# Reading the interface between a minibinder and a DUF1858 protein

The target is a bacterial DUF1858 domain-containing protein.

Target sequence: MEQIKIQKDILIEDLVERYPDAIPWLSERGIVCLACGEPAWGTLEELARKKGIENIDELVNQLSEYLTKVAKGEIAKTQKKPEDTIYLEIKPDDEKDNNKRS

Starting binder sequence: SYPLRVTLREAAGMMPRDIARMMTRFVRANPNMTVRQLKRTYFGFRRILRAYVDKHGEGARRDLRDAYRVLMDVRRRVDRLLQ

Predicted starting complex, target first:
């Protein structure tokens, strides 16, 4: 893709999945998209407003220009691959069958 | 405890019915999740389904209807708790 246009209502979860290079760029501007590997809940606009960014339209245009340059190879990518294993565990309040795993 | 552990490569090789069953079983075994636990579950499930679709193509989403229903139910629970 030669032109990338980011919409301000993009979900952070979609943004970080599709455009991982946005993560450090936004971090430099006070917008942290990941905490302990987990995407922030909600849209880019919502998160930006929560962090005190008033001109989201300008931010989104600048981000789009940056991502377009990365995609054209004009700026080097620096992302690490995410972990490939999904592990979920919720400790139950009642551990009555803890003597034998089901 | 009722953990769920799967690599994305393993998930992409599962039958859609088995993916939906795995997700449903986890949610039913953990009825009182906090907002944080629900979000972690949501994003874990989302990555599982993305891996399957990446391997099999976007058309495969229709085979995952039950799994997506579970995913969206979890998302809806998060939204309700954040009100």
């Amino acid at each position: 893709m030669e032109q990338i246009k980011i919409q301000k209502d993009i979900l952070i979860e979609d943004l970080v999945e599709r455009y991982p290079d946005a993560i450090p760029w936004l971090s430099e501007r006070g917008i942290v998209c990941l905490a302990c590997g987990e995407p922030a809940w909600g849209t880019l606009e919502e998160l930006a407003r929560k962090k005190g960014i008033e001109n989201i339209d300008e931010l989104v245009n600048q981000l789009s220009e940056y991502l377009t340059k990365v995609a054209k190879g004009e700026i080097a990518k620096t992302q690490k691959k995410p972990e490939d294993t999904i592990y979920l565990e919720i400790k139950p309040d009642d551990e009555k069958d803890n003597n034998k795993r089901s | 405890s009722y953990p769920l552990r799967v690599t994305l490569r393993e998930a992409a090789g599962m039958m859609p019915r088995d993916i939906a069953r795995m997700m449903t079983r986890f949610v039913r075994a953990n009825p009182n999740m906090t907002v944080r636990q629900l979000k972690r579950t949501y994003f874990g499930f989302r990555r599982i389904l993305r891996a399957y679709v990446d391997k099999h193509g976007e058309g495969a989403r229709r085979d995952l209807r039950d799994a997506y229903r579970v995913l969206m139910d979890v998302r809806r629970r998060v939204d309700r708790l954040l009100q």

Nothing here has been measured: every structure and every effect on binding is a computed prediction.

## The binder's strand and its helical contacts

The first candidate carries binder mutations Y2H and P3K, under which interaction with the target is predicted to be favoured. It becomes the reference, the design that later candidates are built on and compared with until one improves on it. In the binder, H2 grazes target L88, E89 and I90, where Y2 has no lasting contact, and K3 lies against target E89 as proline does. Lysine may suit a strand and an acidic neighbour better, but the two mutations cannot be separated.

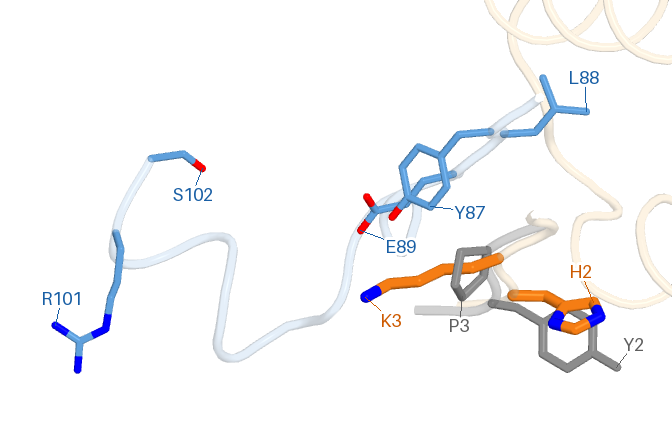
Binder mutations P3K and Y2H near target Y87, L88 and E89, with old side chains in gray, new ones in orange and target residues in blue. These views use one predicted model apiece and draw its polar contacts as dashes; the description keeps to bonds found in a majority of the models.

With N32M and R46K, the binder is expected to hold the target more loosely, so the reference stays. Binder R46, on helix 3, forms salt bridges with target E13, D14 and E17. Lysine keeps those to E13 and D14 but loses E17, along with the packing and backbone hydrogen bond to E13. Arginine's broad guanidinium group probably spans this acidic patch better. Binder M32 adds only a glancing contact with target E95.

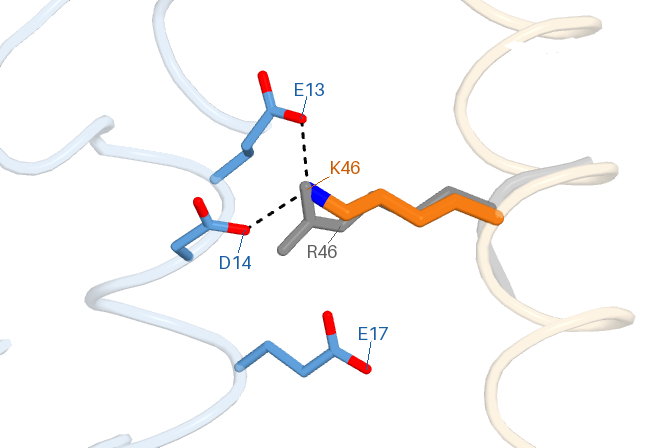
Binder R46K beside target E13, D14 and E17.

After R46H and R75W, the modelled interface is far less stable. Both binder arginines pair with target E13 in the reference, and R75 also rests on target L11 and W41. The candidate has no reliable placement, so its contacts cannot be read. Removing two positive charges opposite an acidic surface is a likely cause.

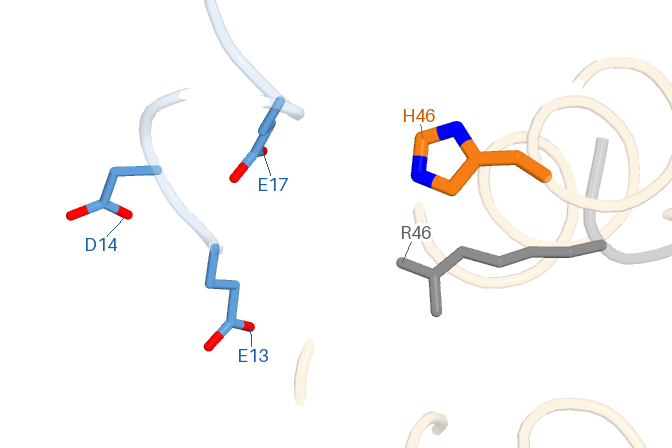
Binder R46H with target E13, D14 and E17.

For R5Q with L82M, predicted engagement of the target wanes. Binder Q5 still lies against target Y87 and binder M82 against target W41, while binder R47 gains a hydrogen bond to the backbone of target E83. These contacts do not explain the decline.

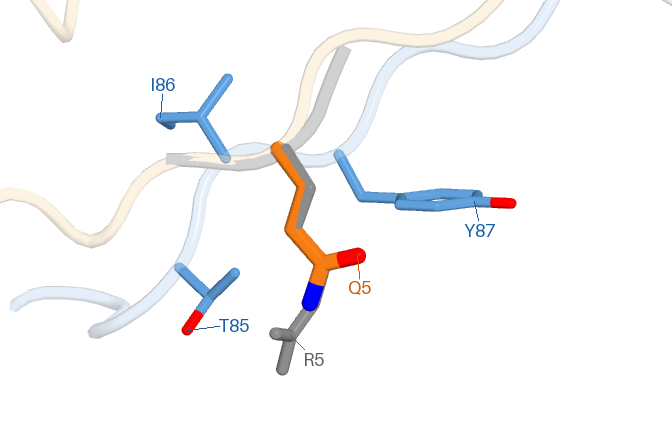
Binder R5Q beside target T85, I86 and Y87.

## Along target residues 84 to 90

Under H2V, N30Y and T41F, interaction with the target is predicted to be about the same, and none is kept. Binder V2 makes a backbone hydrogen bond with target I90, which H2 only brushes here. Binder Y30, however, has less contact with that isoleucine than N30, and binder position 41 remains at the fringe of target L88. Small gains and losses may cancel.

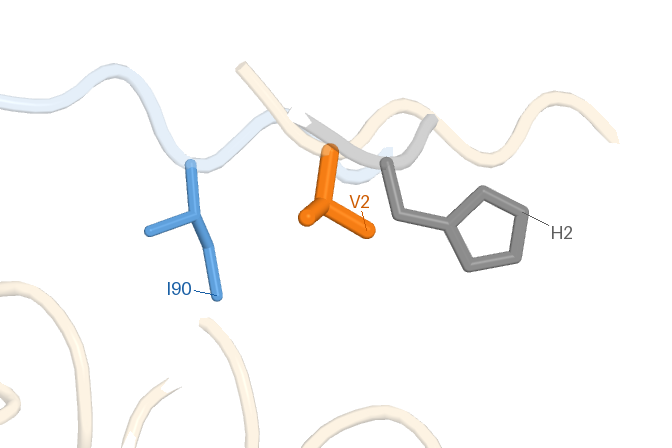
Binder H2V next to target I90.

With L8F and M33Y, the binder is expected to attach more loosely. Binder L8 shares a backbone hydrogen bond with target D84 and nestles against target D84 and I86; F8 instead meets target L88 in a shifted pose. Binder Y33 loses M33's contact with target I90, and the backbone bonds from binder L4 and V6 to target L88 and I86 disappear. One or both rings may be too bulky for the original strand pairing.

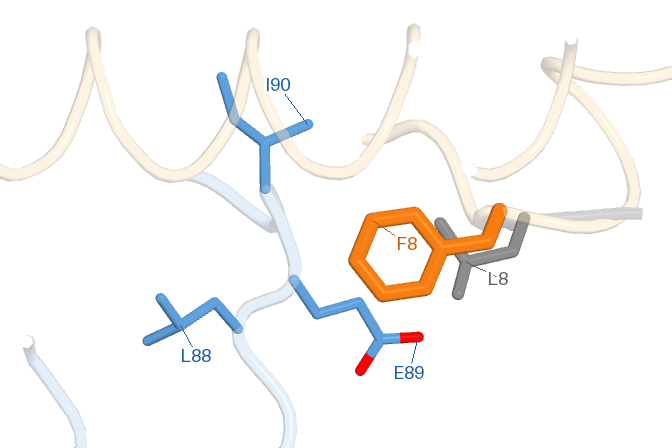
Binder L8F near target L88, E89 and I90, with the old binder laid onto the new pose.

After K3R and Q37E, the modelled interface is plausibly as stable as before, and the reference stands. Binder R3 adds a salt bridge to the existing contact with target E89, and binder E37 rests on target I90 just as glutamine does. A new surface salt bridge need not bring a net gain, perhaps because water already satisfies both charges.

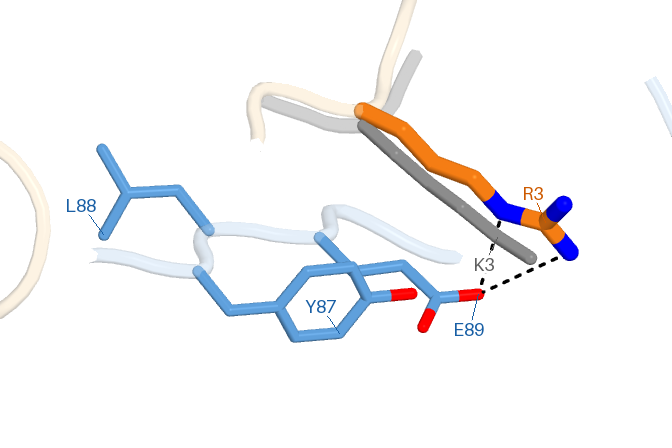
Binder K3R beside target Y87, L88 and E89.

For K3L with V6L, computed engagement persists essentially unchanged, so neither is adopted. Binder L3 reaches target Y87 as well as E89, and binder L6 adds packing on target I86 while keeping its backbone bond. Elsewhere, hydrogen bonds are both gained and lost. With lysine, arginine and leucine all tolerated, position 3 seems not to need a positive charge.

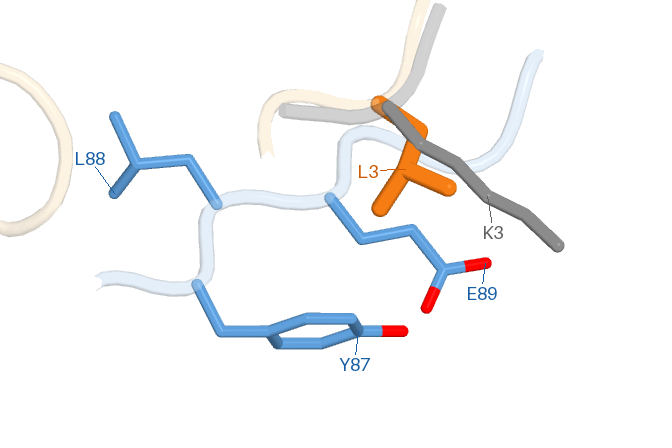
Binder K3L beside target Y87, L88 and E89.

## Around target W41 and D84

Under R9E, F43M and D79E, interaction is predicted to be favoured, and all three enter the reference. Binder M43 keeps phenylalanine's contacts with target E13 and P39 but gives up target E38 and W41. Binder R36 and K39 now reach target E38, the arginine through a salt bridge. The longer binder E79 retains the hydrogen bond to target W41 and also lies against it, while position 9 stays clear of the target. A slimmer residue at 43 may let its neighbours settle, though no mutation is tested alone.

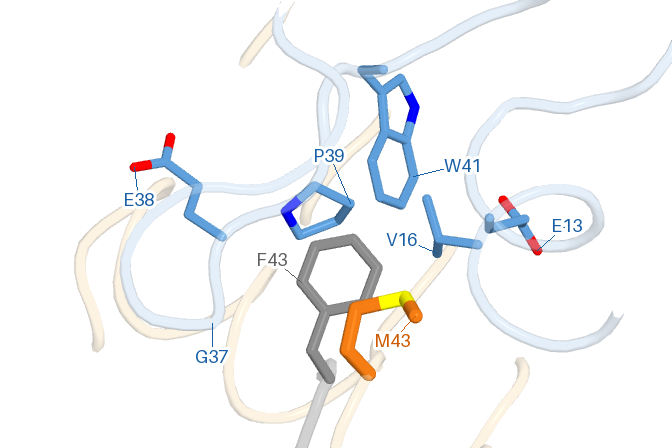
Binder F43M among target E13, V16, E38, P39 and W41.

With L4Q, L8K and R75W, the binder is expected to hold on far more loosely. Binder Q4 and K8 preserve their backbone bonds, but K8 trades contact with target I86 for a salt bridge to target E17. Binder W75 stays against target W41 without arginine's bridge to target E13, and binder H2 loses a backbone bond to target I90. The cost may lie in replacing two hydrophobic leucines, removing the charge at 75, or both.

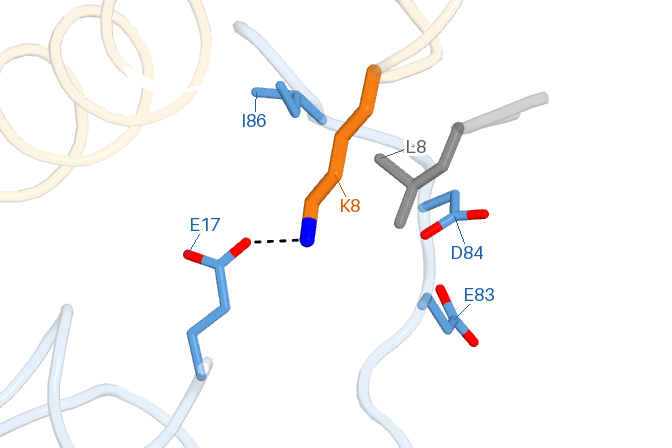
Binder L8K with target E17, E83, D84 and I86.

After T34S, R75E and E79F, the predicted interface is far less stable. No dependable pose emerges. In the reference, binder T34 only skims target D94, whereas binder R75 pairs with target E13 and binder E79 hydrogen-bonds to target W41. Glutamate at 75 would probably repel the arginine's former partner, and a phenylalanine side chain cannot replace that hydrogen bond.

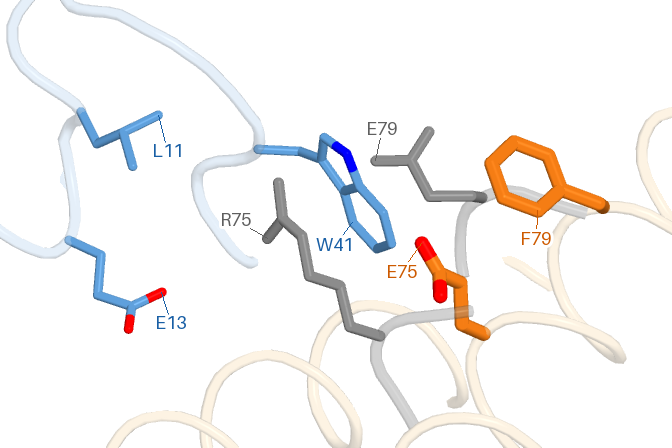
Binder R75E and E79F with target L11, E13 and W41.

For T7N with L82R, predicted engagement falls sharply. Binder N7 gains a hydrogen bond to the backbone of target D84, which threonine hardly reaches, and binder R82 still meets target W41. However, binder K39 loses its salt bridge to target E38, and binder R50 its packing on target E17. A charged side chain may be a poor substitute for leucine against the tryptophan.

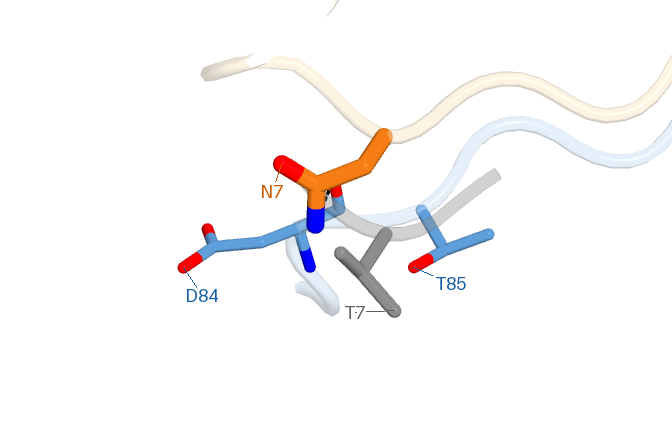
Binder T7N beside target D84 and T85.

Under T7S and L82F, interaction is predicted to be strongly disfavoured. The binder cannot be placed with confidence, leaving only the old contacts as a guide: binder T7 is marginal, while binder L82 sits on target W41. Methionine, arginine and phenylalanine at 82 all appear in poorer candidates, suggesting that leucine's shape matters, although each comes with a second mutation.

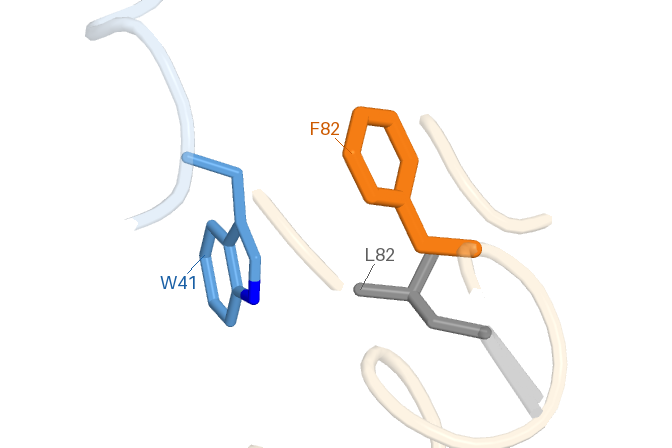
Binder L82F with target W41.

## Helix 3 and the target loop around E38

With N30W, R40M and R46A, expected binding is far looser. Binder A46 gives up the salt bridges to target E13, D14 and E17 and merely grazes target V16. Binder M40 rests on target P39, without arginine's hydrogen bond to the backbone of target C36 or its contacts with target G37 and E38. Binder W30 reaches target P92 as well as I90, which apparently cannot offset the polar losses.

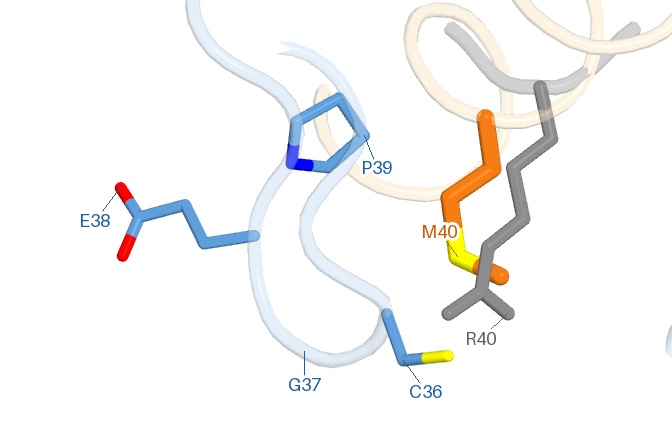
Binder R40M beside target C36, G37, E38 and P39.

After V6I and R36S, the modelled interface is plausibly more stable, and this candidate becomes the reference. Binder I6 keeps the backbone bond to target I86. Binder S36 replaces arginine's packing and salt bridge at target E38 with a hydrogen bond, and binder R40 now bridges to that glutamate. The small serine may make room for R40, though isoleucine could also contribute.

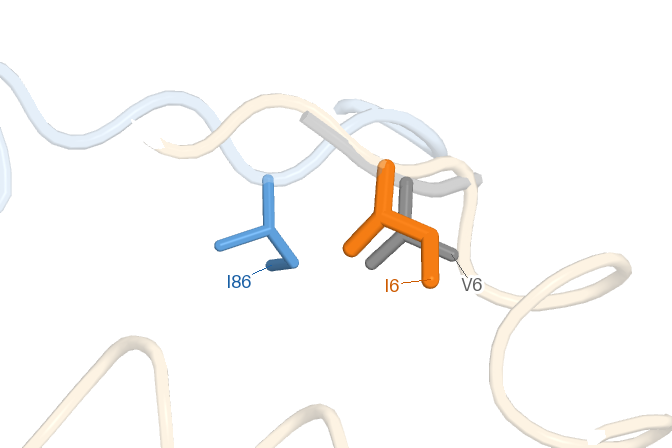
Binder V6I next to target I86.

For R40H with L82R, computed engagement drops steeply. There is no trustworthy pose to inspect. Histidine is shorter than arginine and mostly uncharged, so it is unlikely to reproduce binder R40's bonds to target C36 and E38. L82R again removes the leucine from target W41, so either mutation could be responsible.

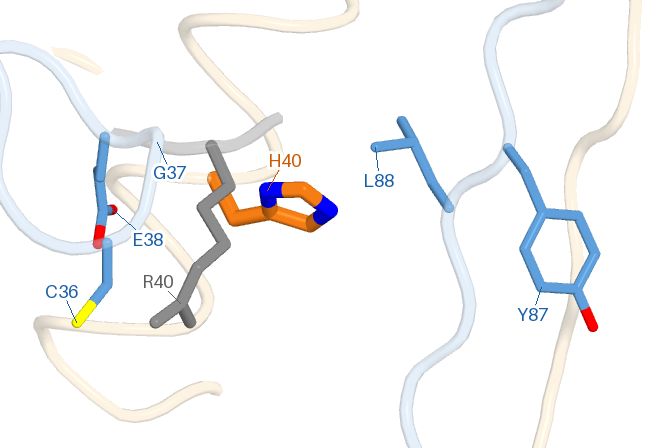
Binder R40H with target C36, G37, E38, Y87 and L88.

Under L4F and R40Q, interaction is expected to be heavily disfavoured. Binder F4 keeps the backbone bond to target L88 and adds packing on target I86 and L88. Binder Q40 still lies along target G37 and E38, but lacks both the salt bridge and the hydrogen bond to target C36. Those polar links may matter more than the added packing, although the larger ring could carry its own cost.

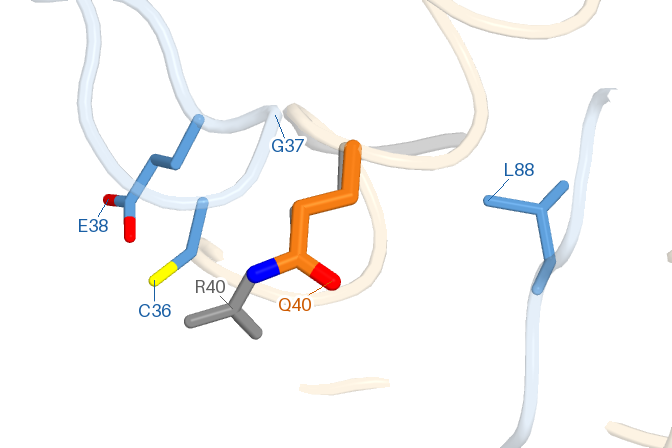
Binder R40Q near target C36, G37, E38 and L88.

With S36R and Y68E, the binder is predicted to grip far more loosely. Binder R36 regains its salt bridge to target E38 in place of serine's hydrogen bond, but binder K39, R40 and R46 lose packing on target P39, G37 and E13, respectively. Arginine may unsettle its helix 3 neighbours. Binder position 68 has no persistent target contact in either form, though it could affect the binder's own fold.

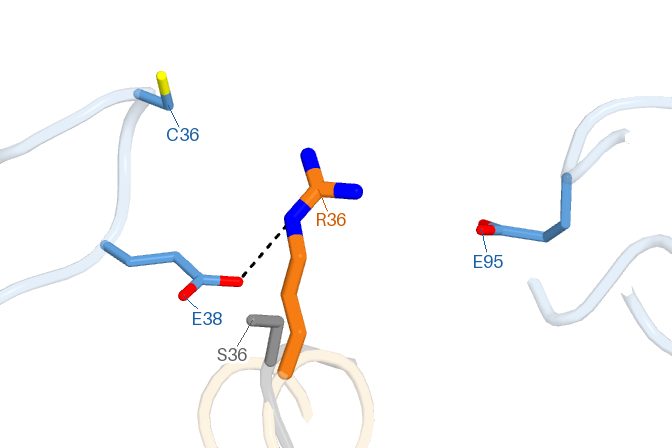
Binder S36R with target C36, E38 and E95.

After S36R and E79D, the computed interface is much less stable. Binder D79 keeps the hydrogen bond to target W41. Binder R36 again pairs with target E38, while binder R40 loses its packing and salt bridge there, suggesting that the arginines compete for one carboxylate. Both restored residues occur in earlier references, and the contacts do not fully account for so large a drop.

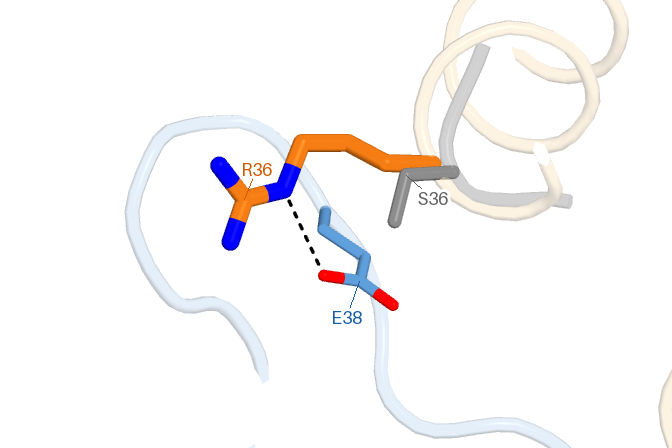
Binder S36R beside target E38.

## What the target wants from a binder

The best design overall carries Y2H, P3K, V6I, R9E, R36S, F43M and D79E. It is predicted to bind far better than the starting design, with a confidently modelled interface.

Final binder sequence: SHKLRITLEEAAGMMPRDIARMMTRFVRANPNMTVSQLKRTYMGFRRILRAYVDKHGEGARRDLRDAYRVLMDVRRRVERLLQ

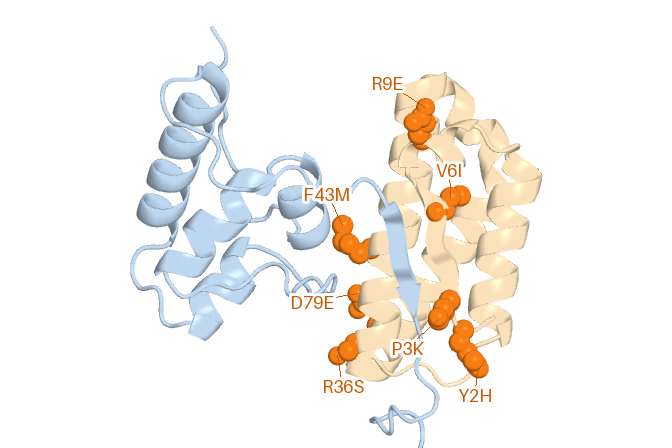
The final complex, with the target in pale blue, the binder in pale orange and side chains that differ from the start as orange spheres.

Because every candidate combines mutations, preferences at single positions remain inferences. The predictions favour an extended binder segment whose backbone at positions 2, 4, 6 and 8 pairs with target I90, L88, I86 and D84. Aliphatic side chains suit positions 4, 6 and 8, while position 3 is permissive. Hydrophobic binder F26, M33, F45 and I48 cover the target's side chains along this stretch. Aromatic replacements at 4, 8 and 33 all occur in poorer candidates.

Opposite the target's acidic residues, the predictions favour well-placed arginines: binder R46 for target E13, D14 and E17, binder R75 for target E13, and binder R40 for target E38 and the C36 backbone. Every candidate that replaces one of them fares worse. Nearby, a small polar serine at 36 and a flexible methionine at 43 accompany improvements.

Around target W41, the favoured binder offers Y42, V78 and L82 for packing and an acidic hydrogen-bond acceptor at 79. The predictions argue against replacing L82, crowding target E38 with another arginine at 36, or accepting extra bulk at the expense of the strand pairing.